# Design review: a nanobody against a YCII-related domain-containing protein

The target is the YCII-related domain-containing protein from a Gammaproteobacteria bacterium. Residues are numbered sequentially along each chain shown.

Target sequence: MFVIELIYKASLEDIDAHMGAHVRFLNKYYAAGNFLVSGRKIPREGGIILSVGKNLEEIEAIVLEDPFCKHGLADFRIQALSRLPRGS

Starting nanobody: QVQLVESGGGLVQPGGSLRLSCAASGFTGDILQMGWYRQAPGKQRELVARFDVYGDDDYADSVKGRFTISGDNAKNTVYLQMNSLKPEDTAVYYCNAHGVTRGTRTELFNYWGQGTQVTVSS

All structures and binding outcomes described here were computed by a structure prediction model; none was measured.

## 1. H98F

This mutant changed H98, in CDR3, to phenylalanine. It is predicted to bind much more weakly than the starting design, which remained the working design. H98 had packed against the target's C69, and its side chain had hydrogen-bonded to that residue's backbone. The mutant gave no reliable pose, so its new contacts cannot be read. Phenylalanine cannot make a side-chain hydrogen bond, which may be why it did not suit this spot.

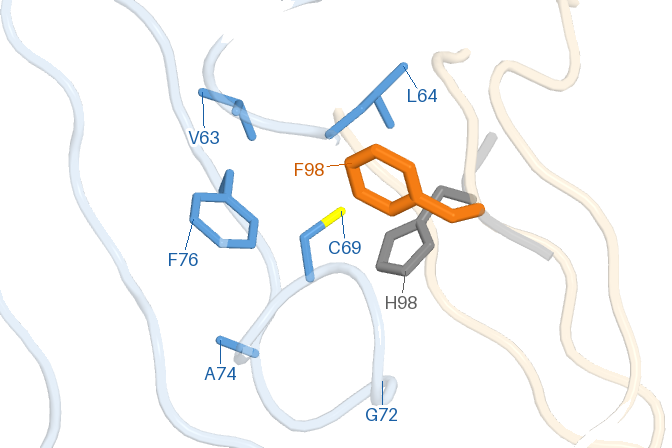
H98F laid onto the starting design's pose, with the old side chain in gray, the new one in orange and the target's V63, L64, C69, G72, A74 and F76 in blue. Only one of the repeated predictions is pictured each time, with dashes for its possible hydrogen bonds; the text counts only contacts that most of the models share.

## 2. D58I

Here the change was D58 to isoleucine, in CDR2. The mutant strongly underperformed the working design in silico, and D58 was kept. In the working design, D58 formed a salt bridge with the target's K70. Isoleucine has no charge to offer that lysine, and losing the pairing is a plausible cause. The model did not place this mutant with confidence, so nothing can be said about what I58 touched.

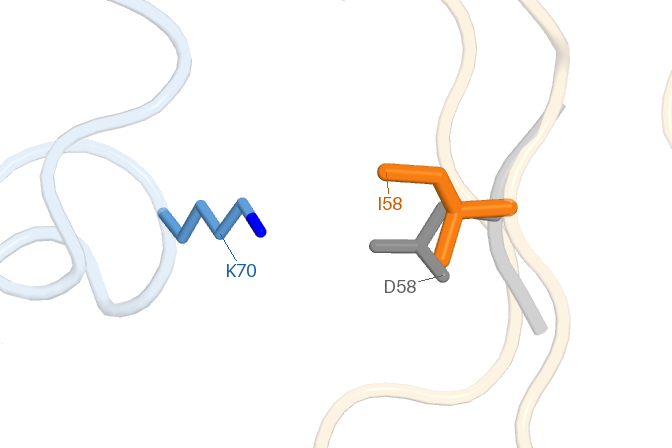
D58I beside the target's K70.

## 3. Y54D

In this mutant, Y54 of CDR2 became aspartate. The change is expected to hurt binding badly, so the working design stayed as it was. Y54 had lain across the target's E57, E60, A61 and L64 and had also hydrogen-bonded to E60. Aspartate gives up the aromatic ring and brings a negative charge towards two glutamates, a likely source of repulsion. That is inferred from the old contacts, since the mutant's own pose was too uncertain to use.

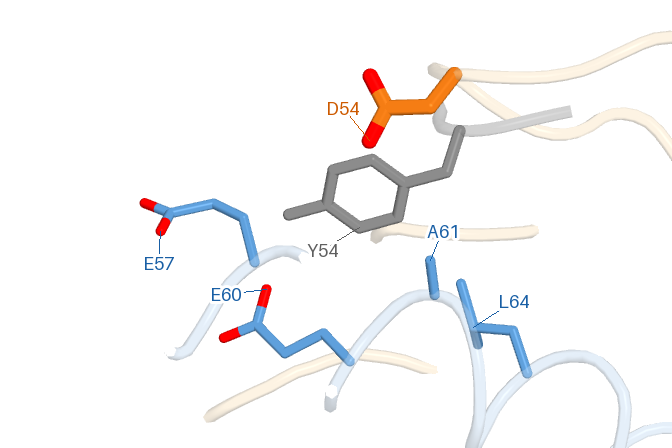
Y54D laid onto the earlier design's pose, with the target's E57, E60, A61 and L64.

## 4. D58S

This mutant returned to D58 in CDR2, this time with serine. It too is predicted to bind far more weakly than the working design, and it was not carried forward. Serine is small and polar, quite unlike isoleucine, yet it also lacks the negative charge that had paired with the target's K70. Two such different side chains faring badly fits the idea that the charge mattered here. Again, no trustworthy pose emerged to test it.

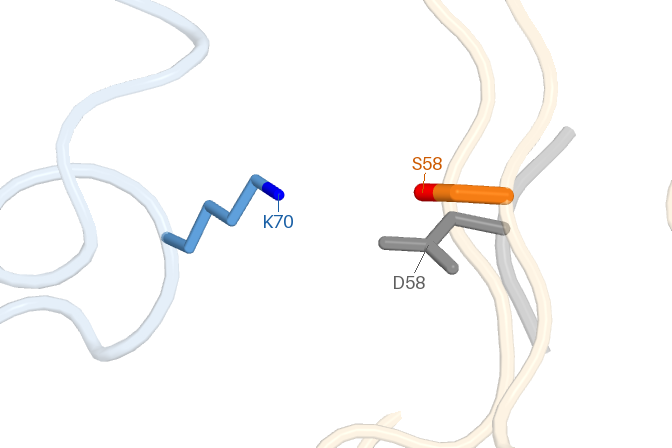
D58S beside the target's K70.

## 5. N110R

The change here was N110 to arginine, near the end of CDR3. It is predicted to diminish binding severely, and N110 was retained. The asparagine had sat against the target's G72, with its side chain hydrogen-bonded to the G72 backbone, while its own backbone hydrogen-bonded to D75. Arginine is much longer and may not fit where asparagine did. The model reached no firm placement, so the fate of those bonds is unknown.

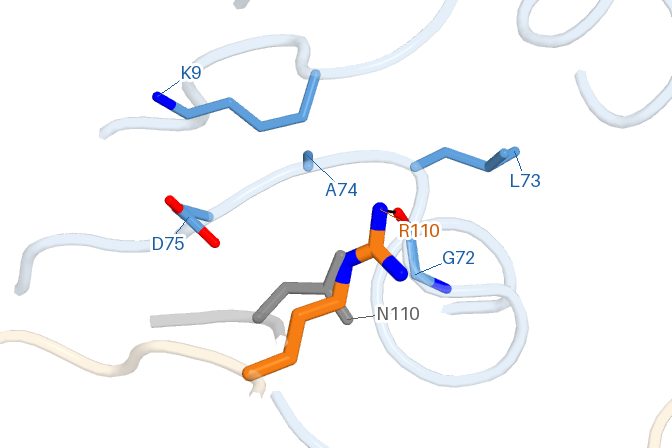
N110R near the target's K9, G72, L73, A74 and D75.

## 6. L32F

This mutant replaced L32, in CDR1, with phenylalanine. It fell far behind the working design in silico, which was left unchanged. L32 had packed against the target's E60 and L64. Phenylalanine is also hydrophobic, so loss of greasy character cannot be the explanation; its larger, flat ring may simply have been a poor fit. With no dependable pose for the mutant, that remains a guess.

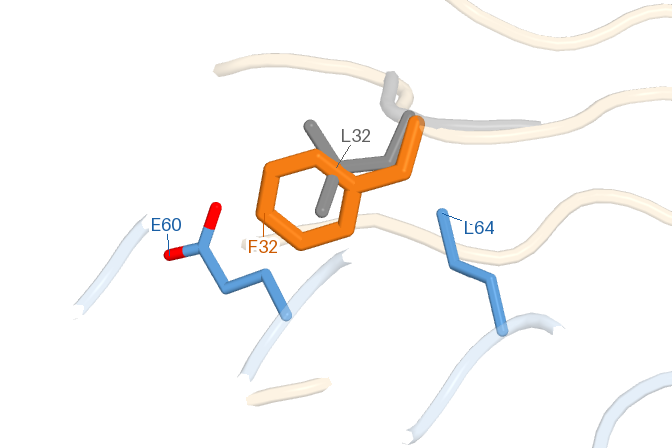
L32F laid onto the earlier design's pose, with the target's E60 and L64.

## 7. R105P

In this mutant, R105 of CDR3 became proline. It is predicted to bind more tightly than the starting design, and R105P was carried into the working design. R105 had packed against the target's R77 and Q79, with its positive charge close to that of R77. P105 kept both packing contacts without the charge, so relief from repulsion is a reasonable inference. Nearby, L108 gained packing against F76, while T106 lost packing against I78 and E107 lost packing against R77.

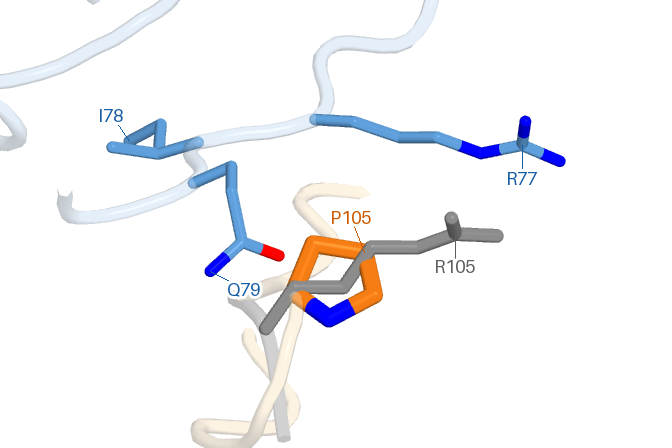
R105P near the target's R77, I78 and Q79.

## 8. D52Y

Added to the working design, this change turned D52 of CDR2 into tyrosine. The mutant is predicted to bind much more weakly, and D52 stayed. Both the aspartate and the tyrosine packed against the target's L64, so that contact does not separate them. Around it, the side chain of R50 switched its hydrogen bond from the L64 backbone to the K70 backbone, and Y37 no longer packed against K70. Tyrosine's bulk may have disturbed these neighbors.

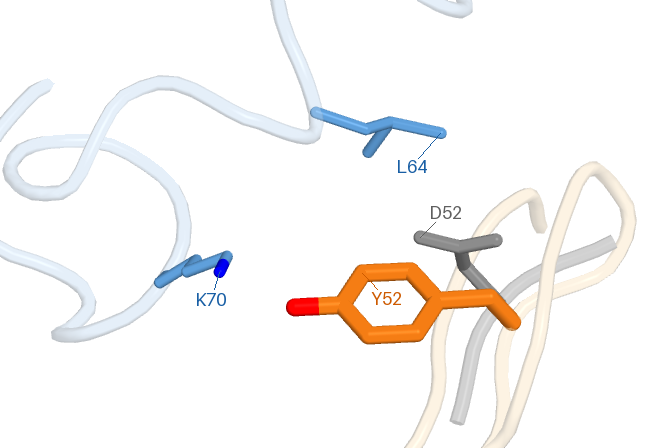
D52Y near the target's L64 and K70.

## 9. T104E

This mutant changed T104, in CDR3, to glutamate. It is predicted to bind about as well as the working design, so the change was not adopted. T104 had made only slight contact with the target's Q79, whereas E104 hydrogen-bonded to it. Elsewhere, R50 lost its hydrogen bond to the L64 backbone and L108 lost its packing against F76. The new polar contact may have been offset by those losses.

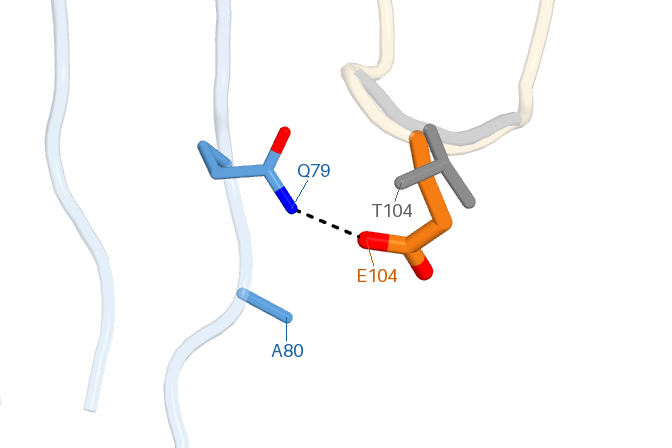
T104E near the target's Q79 and A80.

## 10. D57I

Here D57 of CDR2 became isoleucine. The change is expected to help, and it joined R105P in the working design. Neither D57 nor I57 held a lasting contact with the target. At a distance, the side chain of Q33 gained a hydrogen bond to the C69 backbone, but R50 lost its bond to the L64 backbone, and Y54 lost both its hydrogen bond to E60 and its packing there. These contacts do not explain the predicted gain.

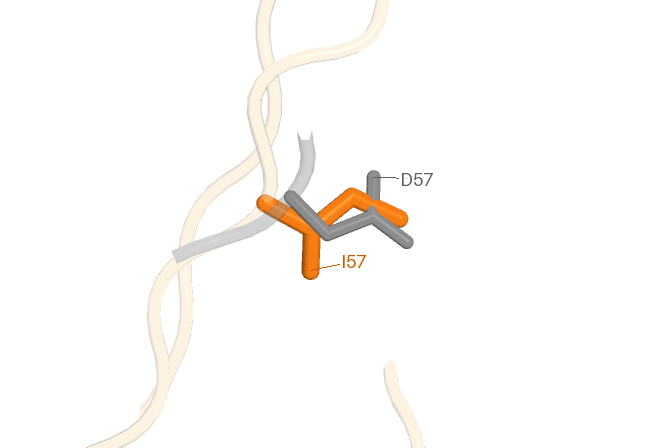
D57I in CDR2, with no target residue close enough to be drawn.

## 11. P105M

This mutant revisited position 105 in CDR3, exchanging the adopted proline for methionine. It underperformed the working design in silico, and P105 was kept. Methionine also packed against the target's R77 and Q79 and is also uncharged, so charge alone cannot account for proline's advantage; methionine's greater flexibility may have counted against it. The mutant gained contacts from T104, T106 and E107 to Q79, I78 and R77 respectively, but lost packing of R102 against L56 and of L108 against F76.

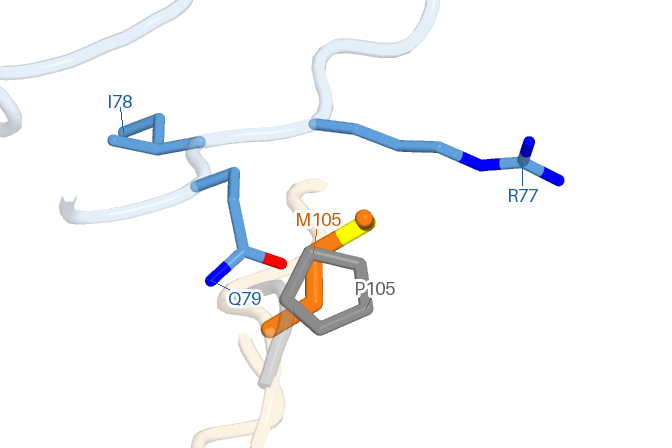
P105M near the target's R77, I78 and Q79.

## 12. L32P

Position 32, in CDR1, was changed again, now from leucine to proline. The mutant is predicted to bind far more weakly than the working design, so L32 remained. Leucine had been packing against the target's E60 and L64. Proline is rigid and may not let the loop present a side chain there as leucine does. The prediction gave no clear pose, leaving the reason open.

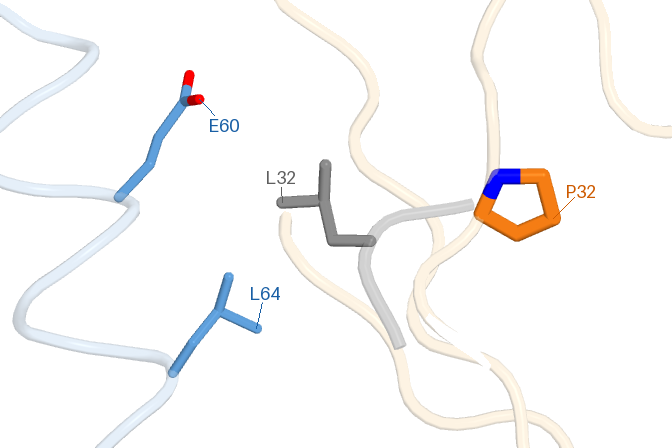
L32P near the target's E60 and L64.

## 13. N110S

This mutant put serine at position 110 of CDR3 in place of asparagine. It outperformed the working design in silico, and N110S was carried forward with R105P and D57I. The side-chain hydrogen bond to the target's G72 backbone and the packing on G72 both disappeared, while the backbone hydrogen bond to D75 survived. F109 gained packing against R77, though Q33 lost packing on L64 and L108 on F76. A smaller side chain may sit more easily here, but the contacts give only weak support.

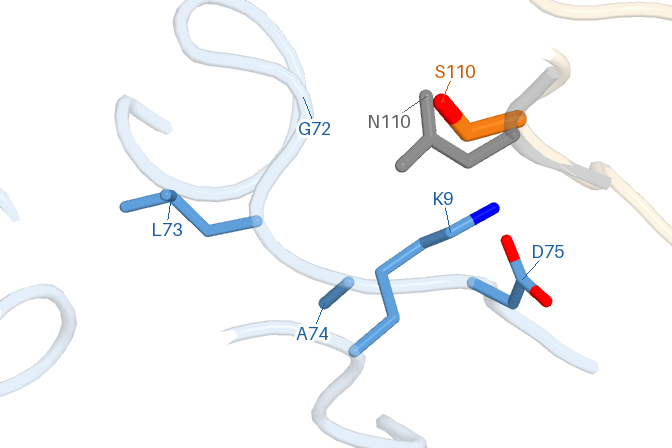
N110S near the target's K9, G72, L73, A74 and D75.

## 14. R50N

The change was R50 to asparagine, in CDR2. It is predicted to weaken binding greatly, and R50 was kept. R50 had packed against the target's K70 despite their like charges. N50 avoided that clash of charge and hydrogen-bonded to the K70 backbone, but lost the packing; its shorter side chain probably covers less of the surface. Q33 moved its hydrogen bond from the C69 backbone to that of L64, F109 lost packing on R77, and D56 came near the like-charged E65.

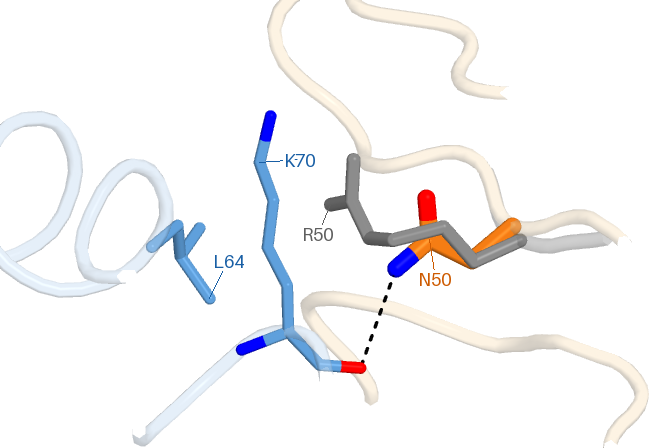
R50N near the target's L64 and K70.

## 15. F109T

In this mutant, F109 of CDR3 became threonine. It is predicted to bind about equally well, and the working design kept its phenylalanine. F109 had packed against the target's D75 and R77; T109 kept only the D75 contact. The salt bridge between E107 and R77 was also lost, while L108 regained packing against F76. The smaller side chain gave up some contact, perhaps balanced by that gain.

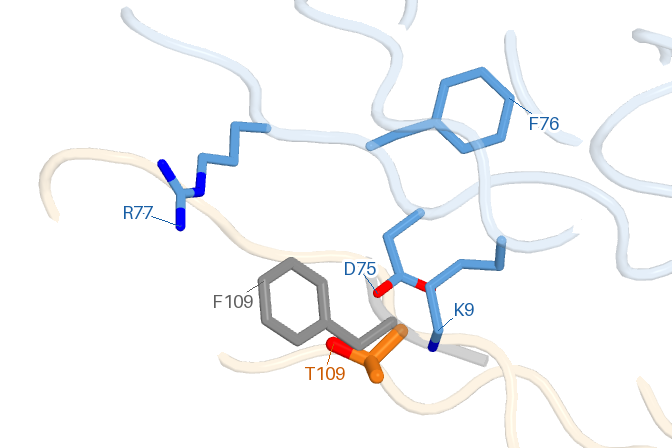
F109T near the target's K9, D75, F76 and R77.

## 16. D52N

This mutant changed D52 of CDR2 to asparagine. It is predicted to bind more weakly than the working design, and it was set aside. The aspartate had packed against the target's L64, while N52 made little contact with it. Q33 and H98 gained packing on L64, and H98 took over the hydrogen bond to the C69 backbone from Q33, but Q44 lost its bond to D14 and L47 its packing on H71. Removing the charge while staying strongly polar evidently did not suffice beside a leucine.

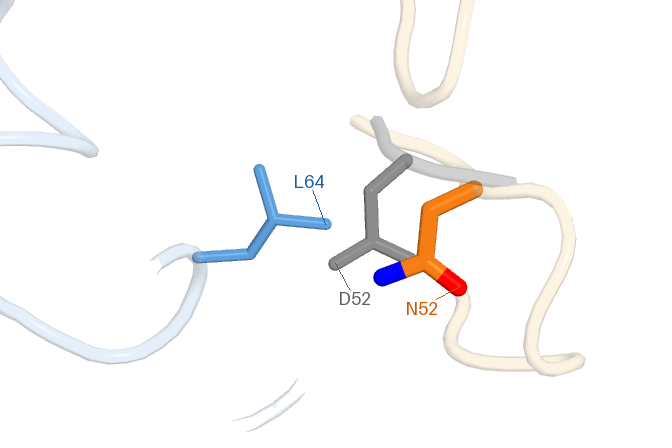
D52N near the target's L64.

## 17. D52T

The last mutant placed threonine at the same CDR2 position. It is predicted to boost binding over the working design, and D52T was adopted. T52 kept the packing against the target's L64, and R50's side chain regained its hydrogen bond to the L64 backbone. The salt bridge between D58 and K70 was lost, however. Threonine is compact and carries a methyl group, which may suit L64 better than a charge does.

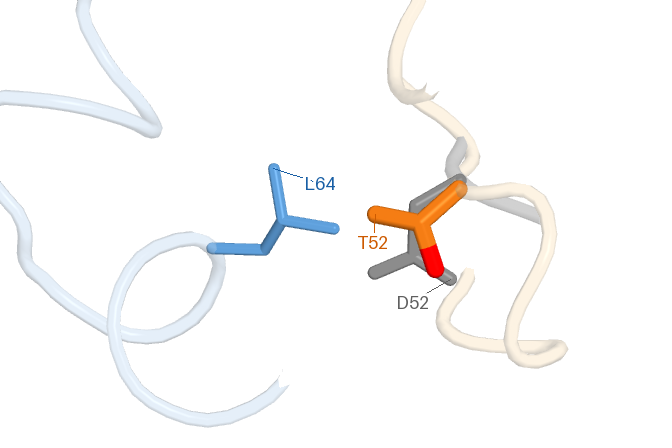
D52T near the target's L64.

## The final design

The best design carried R105P, D57I, N110S and D52T. It is predicted to bind much more tightly than the starting nanobody, with a confidently modelled interface.

Final nanobody: QVQLVESGGGLVQPGGSLRLSCAASGFTGDILQMGWYRQAPGKQRELVARFTVYGDIDYADSVKGRFTISGDNAKNTVYLQMNSLKPEDTAVYYCNAHGVTRGTPTELFSYWGQGTQVTVSS

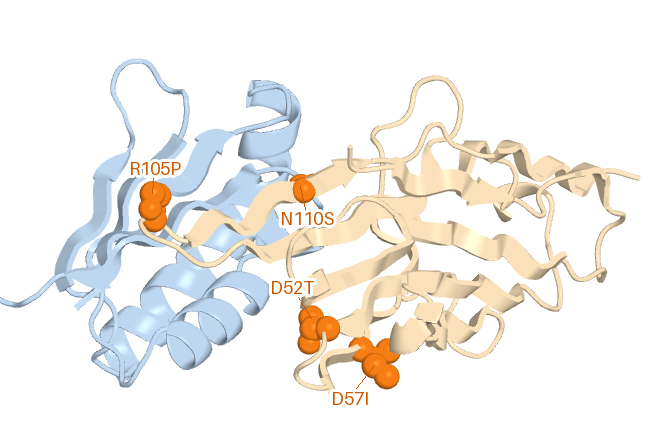
The whole final complex, with the target in pale blue, the binder in pale orange and the side chains that differ from the start as orange spheres.

## What this target wants from a binder

The predictions favor a compact hydrophobic residue at position 32, where leucine meets E60 and L64; phenylalanine and proline both fared badly. At 54, they favor a tyrosine over E57, E60, A61 and L64, and warn against adding negative charge there. R50 should stay long enough to reach K70 and the L64 backbone.

Position 52 favors a small side chain that can still pack on L64: threonine did better than aspartate, whereas asparagine and bulky tyrosine did worse. H98 is best kept beside C69, since phenylalanine was poorly tolerated.

D58 calls for caution. Losing its charge hurt in both early mutants, yet the final design is predicted to do well without the modelled salt bridge to K70. Keeping aspartate is still the safer choice.

In CDR3, position 105 favors proline against R77 and Q79, over both arginine and methionine. Position 110 favors small serine and disfavors long arginine. Positions 104 and 109 look more permissive, judging by one change each. E107 can pair with R77, and the backbones of T106 and L108 bond to I78 and F76, so that stretch is worth preserving, though those three residues were never changed. Isoleucine at 57 is favored too, for reasons the contacts do not reveal.